The target is a phage tail component domain protein from Anaerococcus, possibly a single domain of it.

Target sequence: MIAFNLIKDLRPYNAHVLAYPIIGNTEVVRDEFKTDNGLVFYSKKRTAFAPVSFTIEFKGTKEEIRKNRNKVSSILEYAKITFDNEIFYQGRFLEEGIETRYFYQNITYKGKAIAMLNTQINEIPIGEIVRIYNNGNLPTPCRIRLEGKTPYKVTIKGFDDDMSIRGIDGSAIIDSEKGLYKTDGIDQLELTSFPYITDYVDILVEGKEGFRCFLEFEGRVLC

Starting minibinder, 88 residues: GSSDDDDEVKELELSEEQEEILNKIFEKALELLKKKKAGGPITEDDAQKILNEFSEEMEKASHHFSPEILEDIIEEFEEYLREEIENQ

The predicted pose of the binder on its target:
């Protein structure tokens, strides 16, 4: 998902962000399920959300404002936003307030977002245990990407479950955030869990030569 | 219809006729601004000339607006132009 920089990318919409955005305290939330009998069940996964609020001033004629507001609000319905290209907030940002003036309209947006850092990319040498530190401070979903060609099984160790990838002819990807596991462009179904990094992972990639392995993630942060 | 009732909603109360007149004058000013920007960043002199023309057009239409509203419109347009200079 390409980030929308609210400081730099609003110019085509004749708009800008007013004041500093308000970033609230991060909330750790587990999914809950309620039955008709009032029982509450919690998932094992923990998701941390930061409340985010900001105001965008749209300038122009009434028609220009309406057109540009509709475009920006459509983007923000589900977006990865940033104010500094250092911290990114991914979530739904909805219109919660409006102030109309003669040549301006100020729209306040609010949402709960997952806060994350820039992508960290680590090439993992085959056959050697390597410690990779999380650039964030919260449990973070990872992507494991293989490039190359090998007819032999590749095993990735260090996460909750060992992961096995049969031979590849081009690429493989395991993406925890998207819930994707593909080899050579073909969806696969055989994972018991997807890789997460907490503080660090001691990763070991076992296999024959002929491919490269990358561990990638956007470290999630407590705001 | 649910309300966005009391929270952060502010609207300026102009009649449809007043809004149409204002929009026409504003659009003319925006065309001048666009023309000046085509020649590079606008200067404070450019902005002052545009403001003067806008104010002249508003004065021609002054019988449609109270003096208080007319003053507010002109002040807000002056701020509009100041922001255009600052953000270029």
């Amino acid at each position: 998902m390409i980030a929308f920089n609210l400081i730099k990318d609003l110019r085509p919409y004749n708009a800008h962000v007013l004041a500093y955005p308000i970033i609230g305290n991060t909330e750790v939330v587990r999914d809950e399920f309620k039955t008709d009998n009032g029982l509450v069940f919690y998932s094992k996964k923990r998701t941390a959300f930061a409340p985010v609020s900001f105001t965008i001033e749209f300038k122009g004629t009434k028609e220009e404002i309406r057109k540009n507001r509709n475009k920006v609000s459509s983007i923000l319905e589900y977006a990865k936003i940033t104010f500094d290209n250092e911290i990114f907030y991914q979530g739904r940002f909805l219109e919660e307030g409006i102030e109309t003036r003669y040549f301006y309209q100020n729209i306040t947006y609010k949402g709960k977002a997952i806060a994350m850092l820039n992508t960290q990319i680590n090439e993992i040498p085959i056959g050697e245990i390597v410690r990779i530190y999380n650039n964030g401070n919260l449990p973070t979903p990872c992507r494991i990407r293989l490039e190359g060609k090998t007819p032999y099984k590749v095993t990735i160790k260090g996460f909750d479950d060992d992961m096995s990838i049969r031979g590849i002819d081009g690429s493989a990807i395991i993406d925890s955030e998207k819930g994707l596991y593909k080899t050579d462009g073909i969806d696969q179904l055989e994972l018991t869990s997807f890789p997460y990094i907490t503080d660090y992972v001691d990763i070991l990639v076992e296999g024959k030569e002929g491919f490269r392995c990358f561990l990638e993630f956007e470290g999630r942060v407590l705001c | 219809g649910s309300s966005d009732d009391d929270d952060e909603v502010k609207e300026l109360e102009l009649s449809e006729e007043q809004e149409e007149i204002l929009n026409k004058i504003f659009e003319k000013a925006l065309e001048l601004l666009k023309k000046k920007k085509a020649g590079g960043p606008i200067t404070e002199d450019d902005a002052q000339k545009i403001l003067n023309e806008f104010s002249e057009e508003m004065e021609k239409a002054s019988h449609h607006f109270s003096p208080e509203i007319l003053e507010d419109i002109i002040e807000e347009f002056e701020e509009y132009l100041r922001e255009e200079i600052e953000n270029q």

The site includes a target loop carrying Arg101, Tyr102 and Phe103, the adjoining strand residue Tyr104, and a stretch from Glu57 to Lys62. The binder meets it mainly with helices 2 and 4. All structures and binding outcomes here are computed, and none has been tested by experiment. Each step is made from, and compared with, the best design so far, called the parent sequence.

## Step 1: E84D

The E84D variant shows essentially unchanged predicted binding. On binder helix 4, Glu84 forms a salt bridge with target Lys59, and the shorter Asp keeps it. Binder Glu83 loses its hydrogen bond to target Tyr104 at no evident cost. The parent sequence stays.

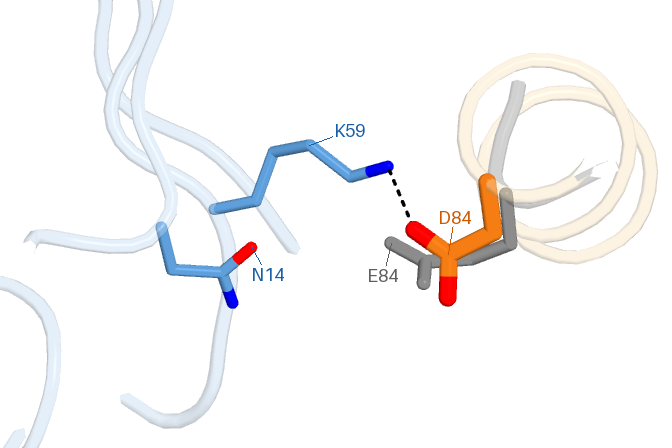
E84D beside target Asn14 and Lys59, with the old side chain gray, the new one orange and target residues blue. In every panel, a dashed line is a polar contact in that particular model; a bond that most other predictions lack is treated as absent in the text.

## Step 2: E83T

Variant E83T is predicted to be affinity-preserving. Binder Glu83, on helix 4, pairs with target Lys59 and both packs against and hydrogen-bonds to Tyr104, but lies near the like-charged Glu57. Thr only hydrogen-bonds to target Lys59, so relief from repulsion may offset the lost contacts. The substitution is not kept.

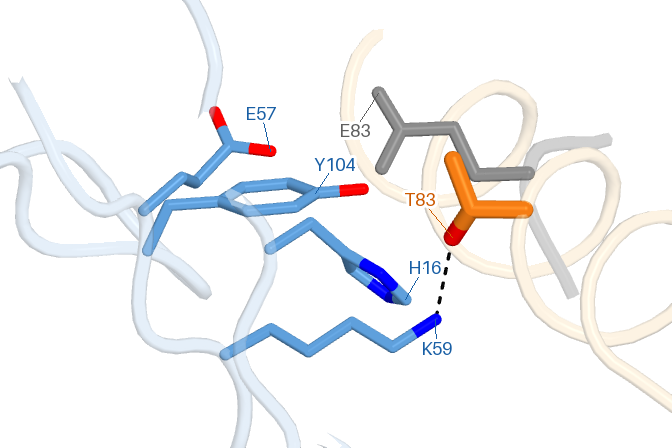
E83T with target His16, Glu57, Lys59 and Tyr104.

## Step 3: E19K+E27F+F77L

For E19K+E27F+F77L, modelled binding is on par with the parent sequence. On binder helix 2, Lys19 gives up the salt bridge to target Lys62, while position 27 still only grazes Thr61. On helix 4, Leu77 rests against target Phe103 as Phe did, suggesting that another hydrophobic side chain can serve. None is carried forward.

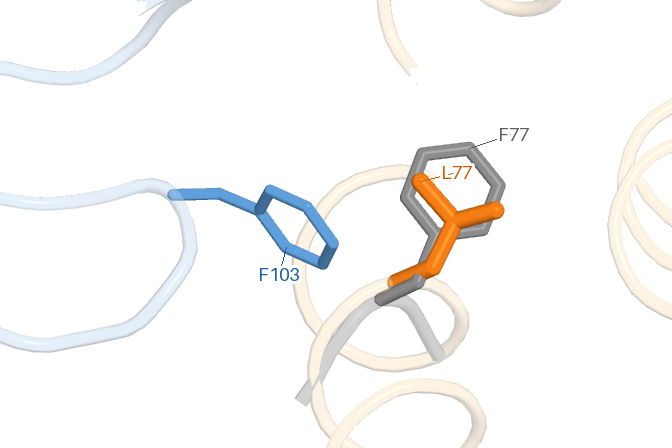
F77L with target Phe103.

## Step 4: E8R+L22F+Q88K

The E8R+L22F+Q88K variant shows reduced predicted binding. Binder position 8, previously without a stable contact, now puts a positive charge near target Arg101. Binder Phe22 retains Leu's contacts with target Tyr102 and Phe103, and the terminal Lys88 gains a backbone hydrogen bond to target Lys59.

Elsewhere, binder Glu76 loses its hydrogen bond to the target Phe103 backbone and its packing against Tyr104. Repulsion or crowding by the new ring could be responsible, but the substitutions are not separated. All are dropped.

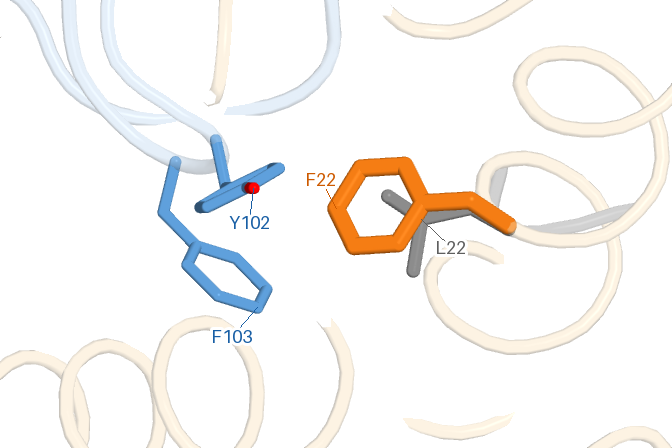
L22F with target Tyr102 and Phe103.

## Step 5: E19D

Variant E19D is computed to preserve affinity. The shorter acid on binder helix 2 still reaches target Lys62, although step 3 suggests that this salt bridge is dispensable. The parent sequence stays.

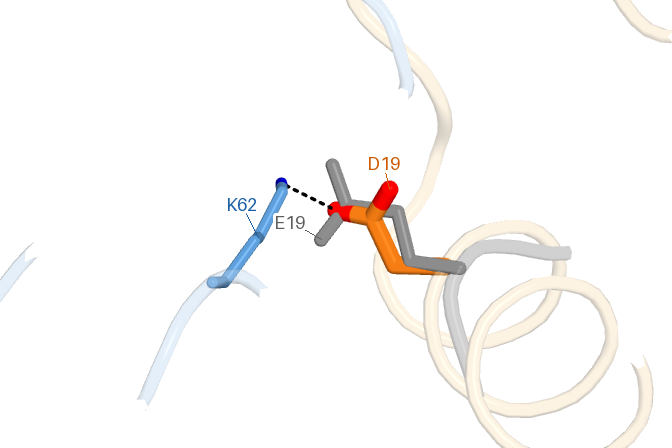
E19D with target Lys62.

## Step 6: K10G

With K10G, predicted binding matches that of the parent sequence. Lys10, on binder helix 1, only brushes target Thr100, and Gly makes no lasting contact, so there seems little to lose. Binder Glu83 also lets go of target Tyr104 without apparent penalty. Lys10 is retained.

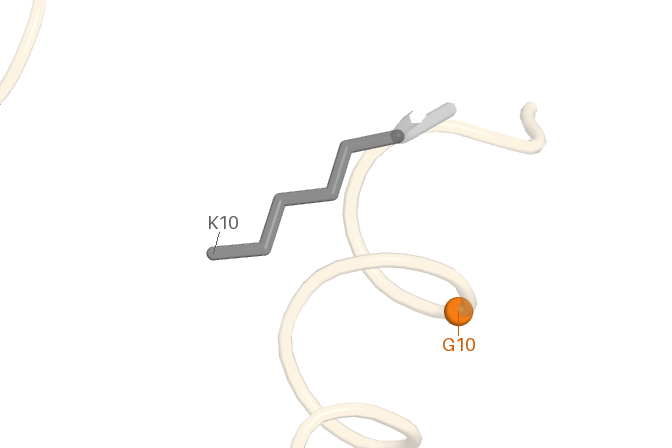
K10G, with the old binder laid onto the new pose and no target residue near enough to draw.

## Step 7: E27D+E76K+F77L

The E27D+E76K+F77L variant shows weaker predicted binding. Glu76, on binder helix 4, forms a salt bridge with target Arg101 and hydrogen-bonds to the backbone of Tyr102 and Phe103. Lys loses those bonds and sets a like charge beside the arginine.

Binder Asp27 remains marginal, and Leu77, tolerated in step 3, still meets target Phe103. The charge reversal is therefore the likeliest cause, though it is not tested alone. The set is discarded.

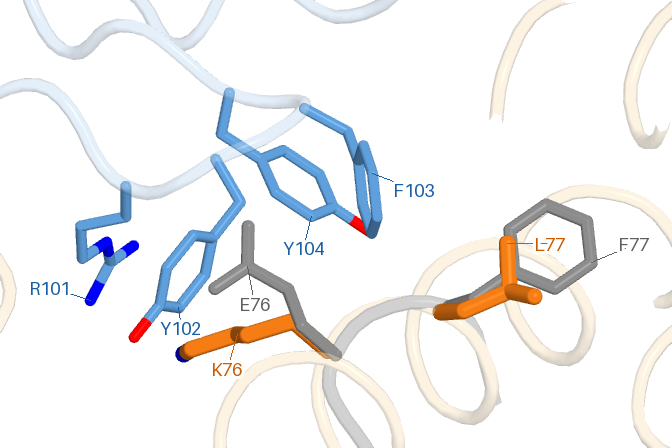
E76K+F77L with target Arg101, Tyr102, Phe103 and Tyr104.

## Step 8: D72A

Variant D72A is modelled as affinity-preserving. Asp72, on binder helix 4, lies against target Tyr102, which the smaller Ala hardly reaches. That contact appears to contribute little. The parent sequence is unchanged.

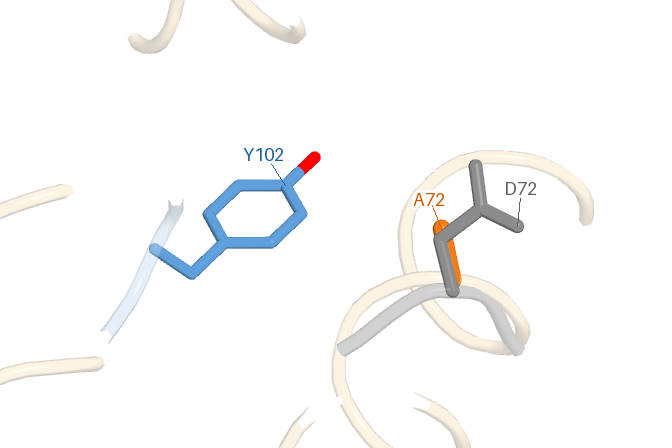
D72A with target Tyr102.

## Step 9: F26S+D72M+E76M

For F26S+D72M+E76M, expected binding is far weaker than that of the parent sequence. The binder cannot be placed reliably, so its new contacts are unknown. Ser removes the binder Phe26 ring that covered target Gly60, Thr61 and Phe103, and Met76 lacks the carboxylate that held the target loop. Either loss could matter, and a role for binder Met72 cannot be excluded. None is kept.

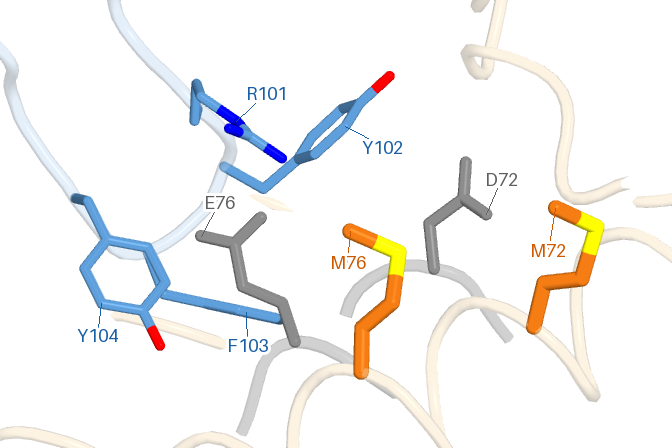
E76M+D72M with target Arg101, Tyr102, Phe103 and Tyr104.

## Step 10: Y80H

The Y80H variant shows greatly reduced predicted binding. Tyr80, on binder helix 4, packs against target Lys59, Phe103 and Tyr104, with a backbone hydrogen bond to Tyr104. His merely skims target Phe103, and binder Glu76 loses its hydrogen bonds to the loop backbone.

This single substitution shows that the position matters. The larger ring probably both fills the space and steadies the neighbouring polar contacts. Tyr80 stays.

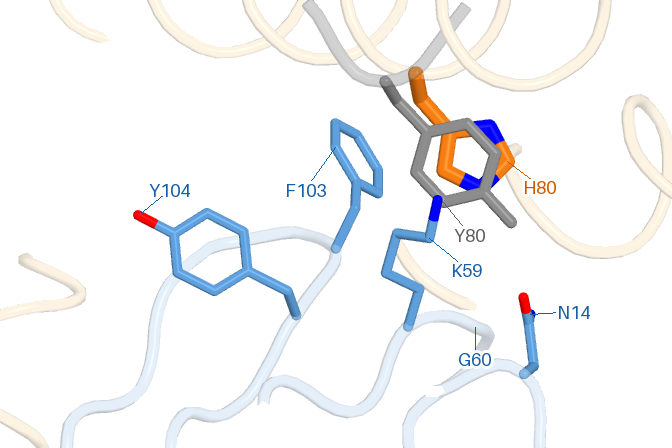
Y80H with target Asn14, Lys59, Gly60, Phe103 and Tyr104.

## Step 11: F26H+I73A+E79R

Variant F26H+I73A+E79R is predicted to preserve affinity. Binder His26 keeps a ring against target Thr61 and Phe103 and hydrogen-bonds to the Gly60 backbone. On helix 4, Ala73 retains target Tyr102 but loses Phe103. Binder Arg79 pairs with target Glu57 and lies against Tyr104, which Glu only grazed.

Packing also shifts elsewhere, with binder Leu30 and Ile69 gaining contacts while Leu22 and Glu76 stop packing against target Phe103. Gains and losses may cancel. The parent sequence stays.

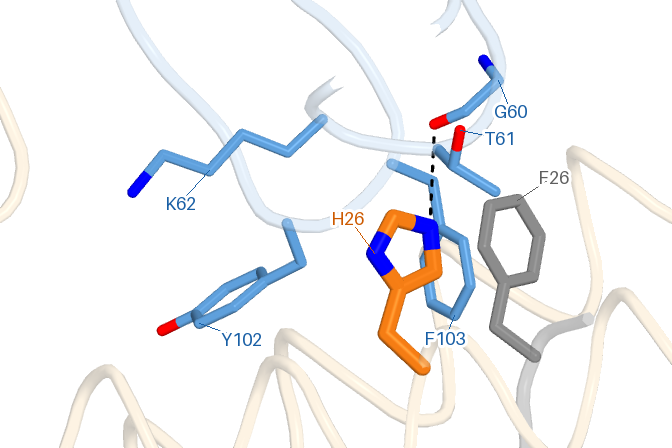
F26H with target Gly60, Thr61, Lys62, Tyr102 and Phe103.

## Step 12: L22M

With L22M, predicted binding is stronger than that of the parent sequence. On binder helix 2, Met touches target Tyr102 and Phe103 just as Leu did, so the contacts do not explain the gain. Its flexible, unbranched chain may fit the rings more closely. L22M joins the parent sequence.

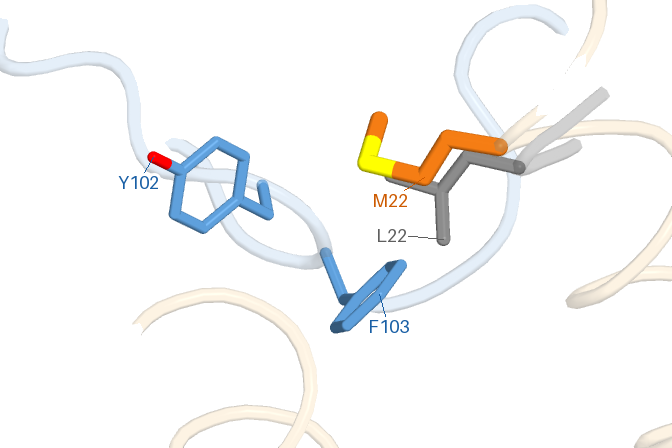
L22M with target Tyr102 and Phe103.

## Step 13: E11L

The E11L variant shows about the same predicted binding. Glu11, on binder helix 1, has no persistent contact, and Leu only just reaches target Thr100, probably burying too little surface to matter. It is not adopted.

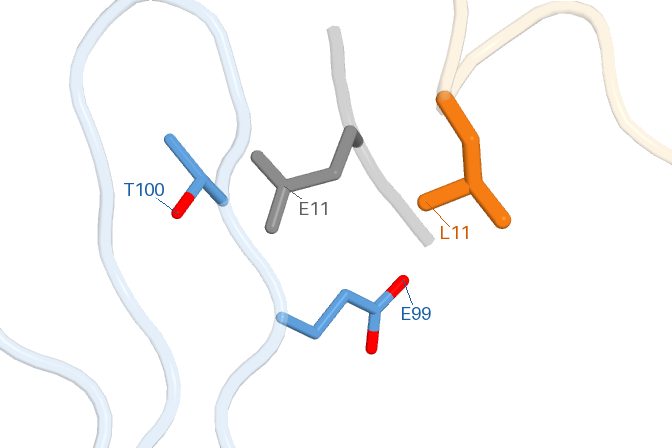
E11L with target Glu99 and Thr100, the old binder laid onto the new pose.

## Step 14: N23E

Variant N23E is computed to be affinity-preserving. Asn23, on binder helix 2, scarcely meets target Lys62, whereas Glu packs against it and hydrogen-bonds to its backbone. The cost of taking water from a charged group may offset these contacts. The parent sequence keeps Asn23.

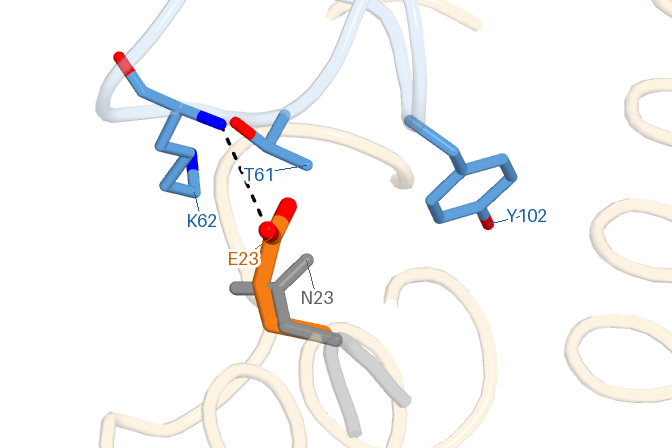
N23E with target Thr61, Lys62 and Tyr102.

## Step 15: E76L+F77V+E84Y

For E76L+F77V+E84Y, modelled binding is far weaker than that of the parent sequence. No trustworthy placement emerges, so only the old contacts offer clues. Binder helix 4 loses the acids that paired with target Arg101 and Lys59, along with a ring that met Phe103. The result fits a need for binder Glu76, as in steps 7 and 9, without isolating it. All are dropped.

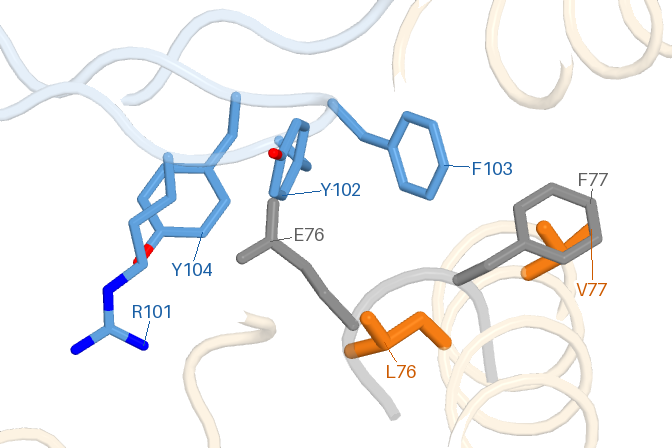
E76L+F77V with target Arg101, Tyr102, Phe103 and Tyr104.

## Step 16: E11L+E79R+E83D

The E11L+E79R+E83D variant shows improved predicted binding. In the current parent sequence, binder Glu79 pairs with target Arg101. Arg instead forms a salt bridge with target Glu57 and packs against Tyr104, despite the nearby positive Arg101. Binder Asp83 trades the salt bridge with target Lys59 for packing, keeps its hydrogen bond to Tyr104 and remains near Glu57. Binder Leu11 only brushes target Tyr102.

E11L was neutral alone, and E79R belonged to a neutral set in step 11. Binder Arg79 and Asp83 may complement each other, but the gain can be credited only to the combination, which is carried forward.

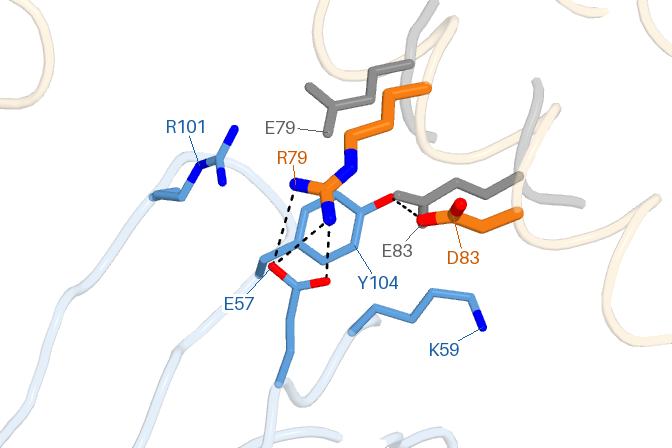
E83D+E79R with target Glu57, Lys59, Arg101 and Tyr104.

## What the predictions favor

The best design is E11L+L22M+E79R+E83D. Its interface is modelled with confidence, and it is predicted to bind better than the start.

Final sequence: GSSDDDDEVKLLELSEEQEEIMNKIFEKALELLKKKKAGGPITEDDAQKILNEFSEEMEKASHHFSPEILEDIIEEFERYLRDEIENQ

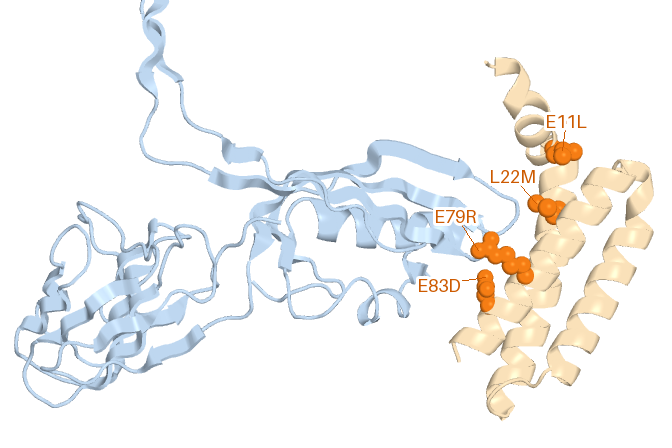
The final complex, with the target pale blue, the binder pale orange and side chains that differ from the start as orange spheres.

The predictions favor a binder that surrounds target Tyr102 and Phe103 with hydrophobic side chains, here at binder positions 22, 26, 54, 73 and 77. Met is preferred to Leu at 22, while His26, Ala73 and Leu77 are each tolerated within a combination.

Binder positions 80 and 76 appear to carry the interface. Position 80 favors the large Tyr ring against target Lys59, Phe103 and Tyr104. Position 76 seems to need an acid that engages target Arg101 and the loop backbone, since every combination replacing it fares worse. Beside them, binder Arg79 and Asp83, introduced with Leu11, suit the target patch of Glu57, Lys59 and Tyr104.

The predictions argue against His at binder position 80, a positive or nonpolar residue at 76, and the E8R+L22F+Q88K combination. Single substitutions at binder positions 10, 11, 19, 23, 72 and 84 make little difference, even when they add a contact.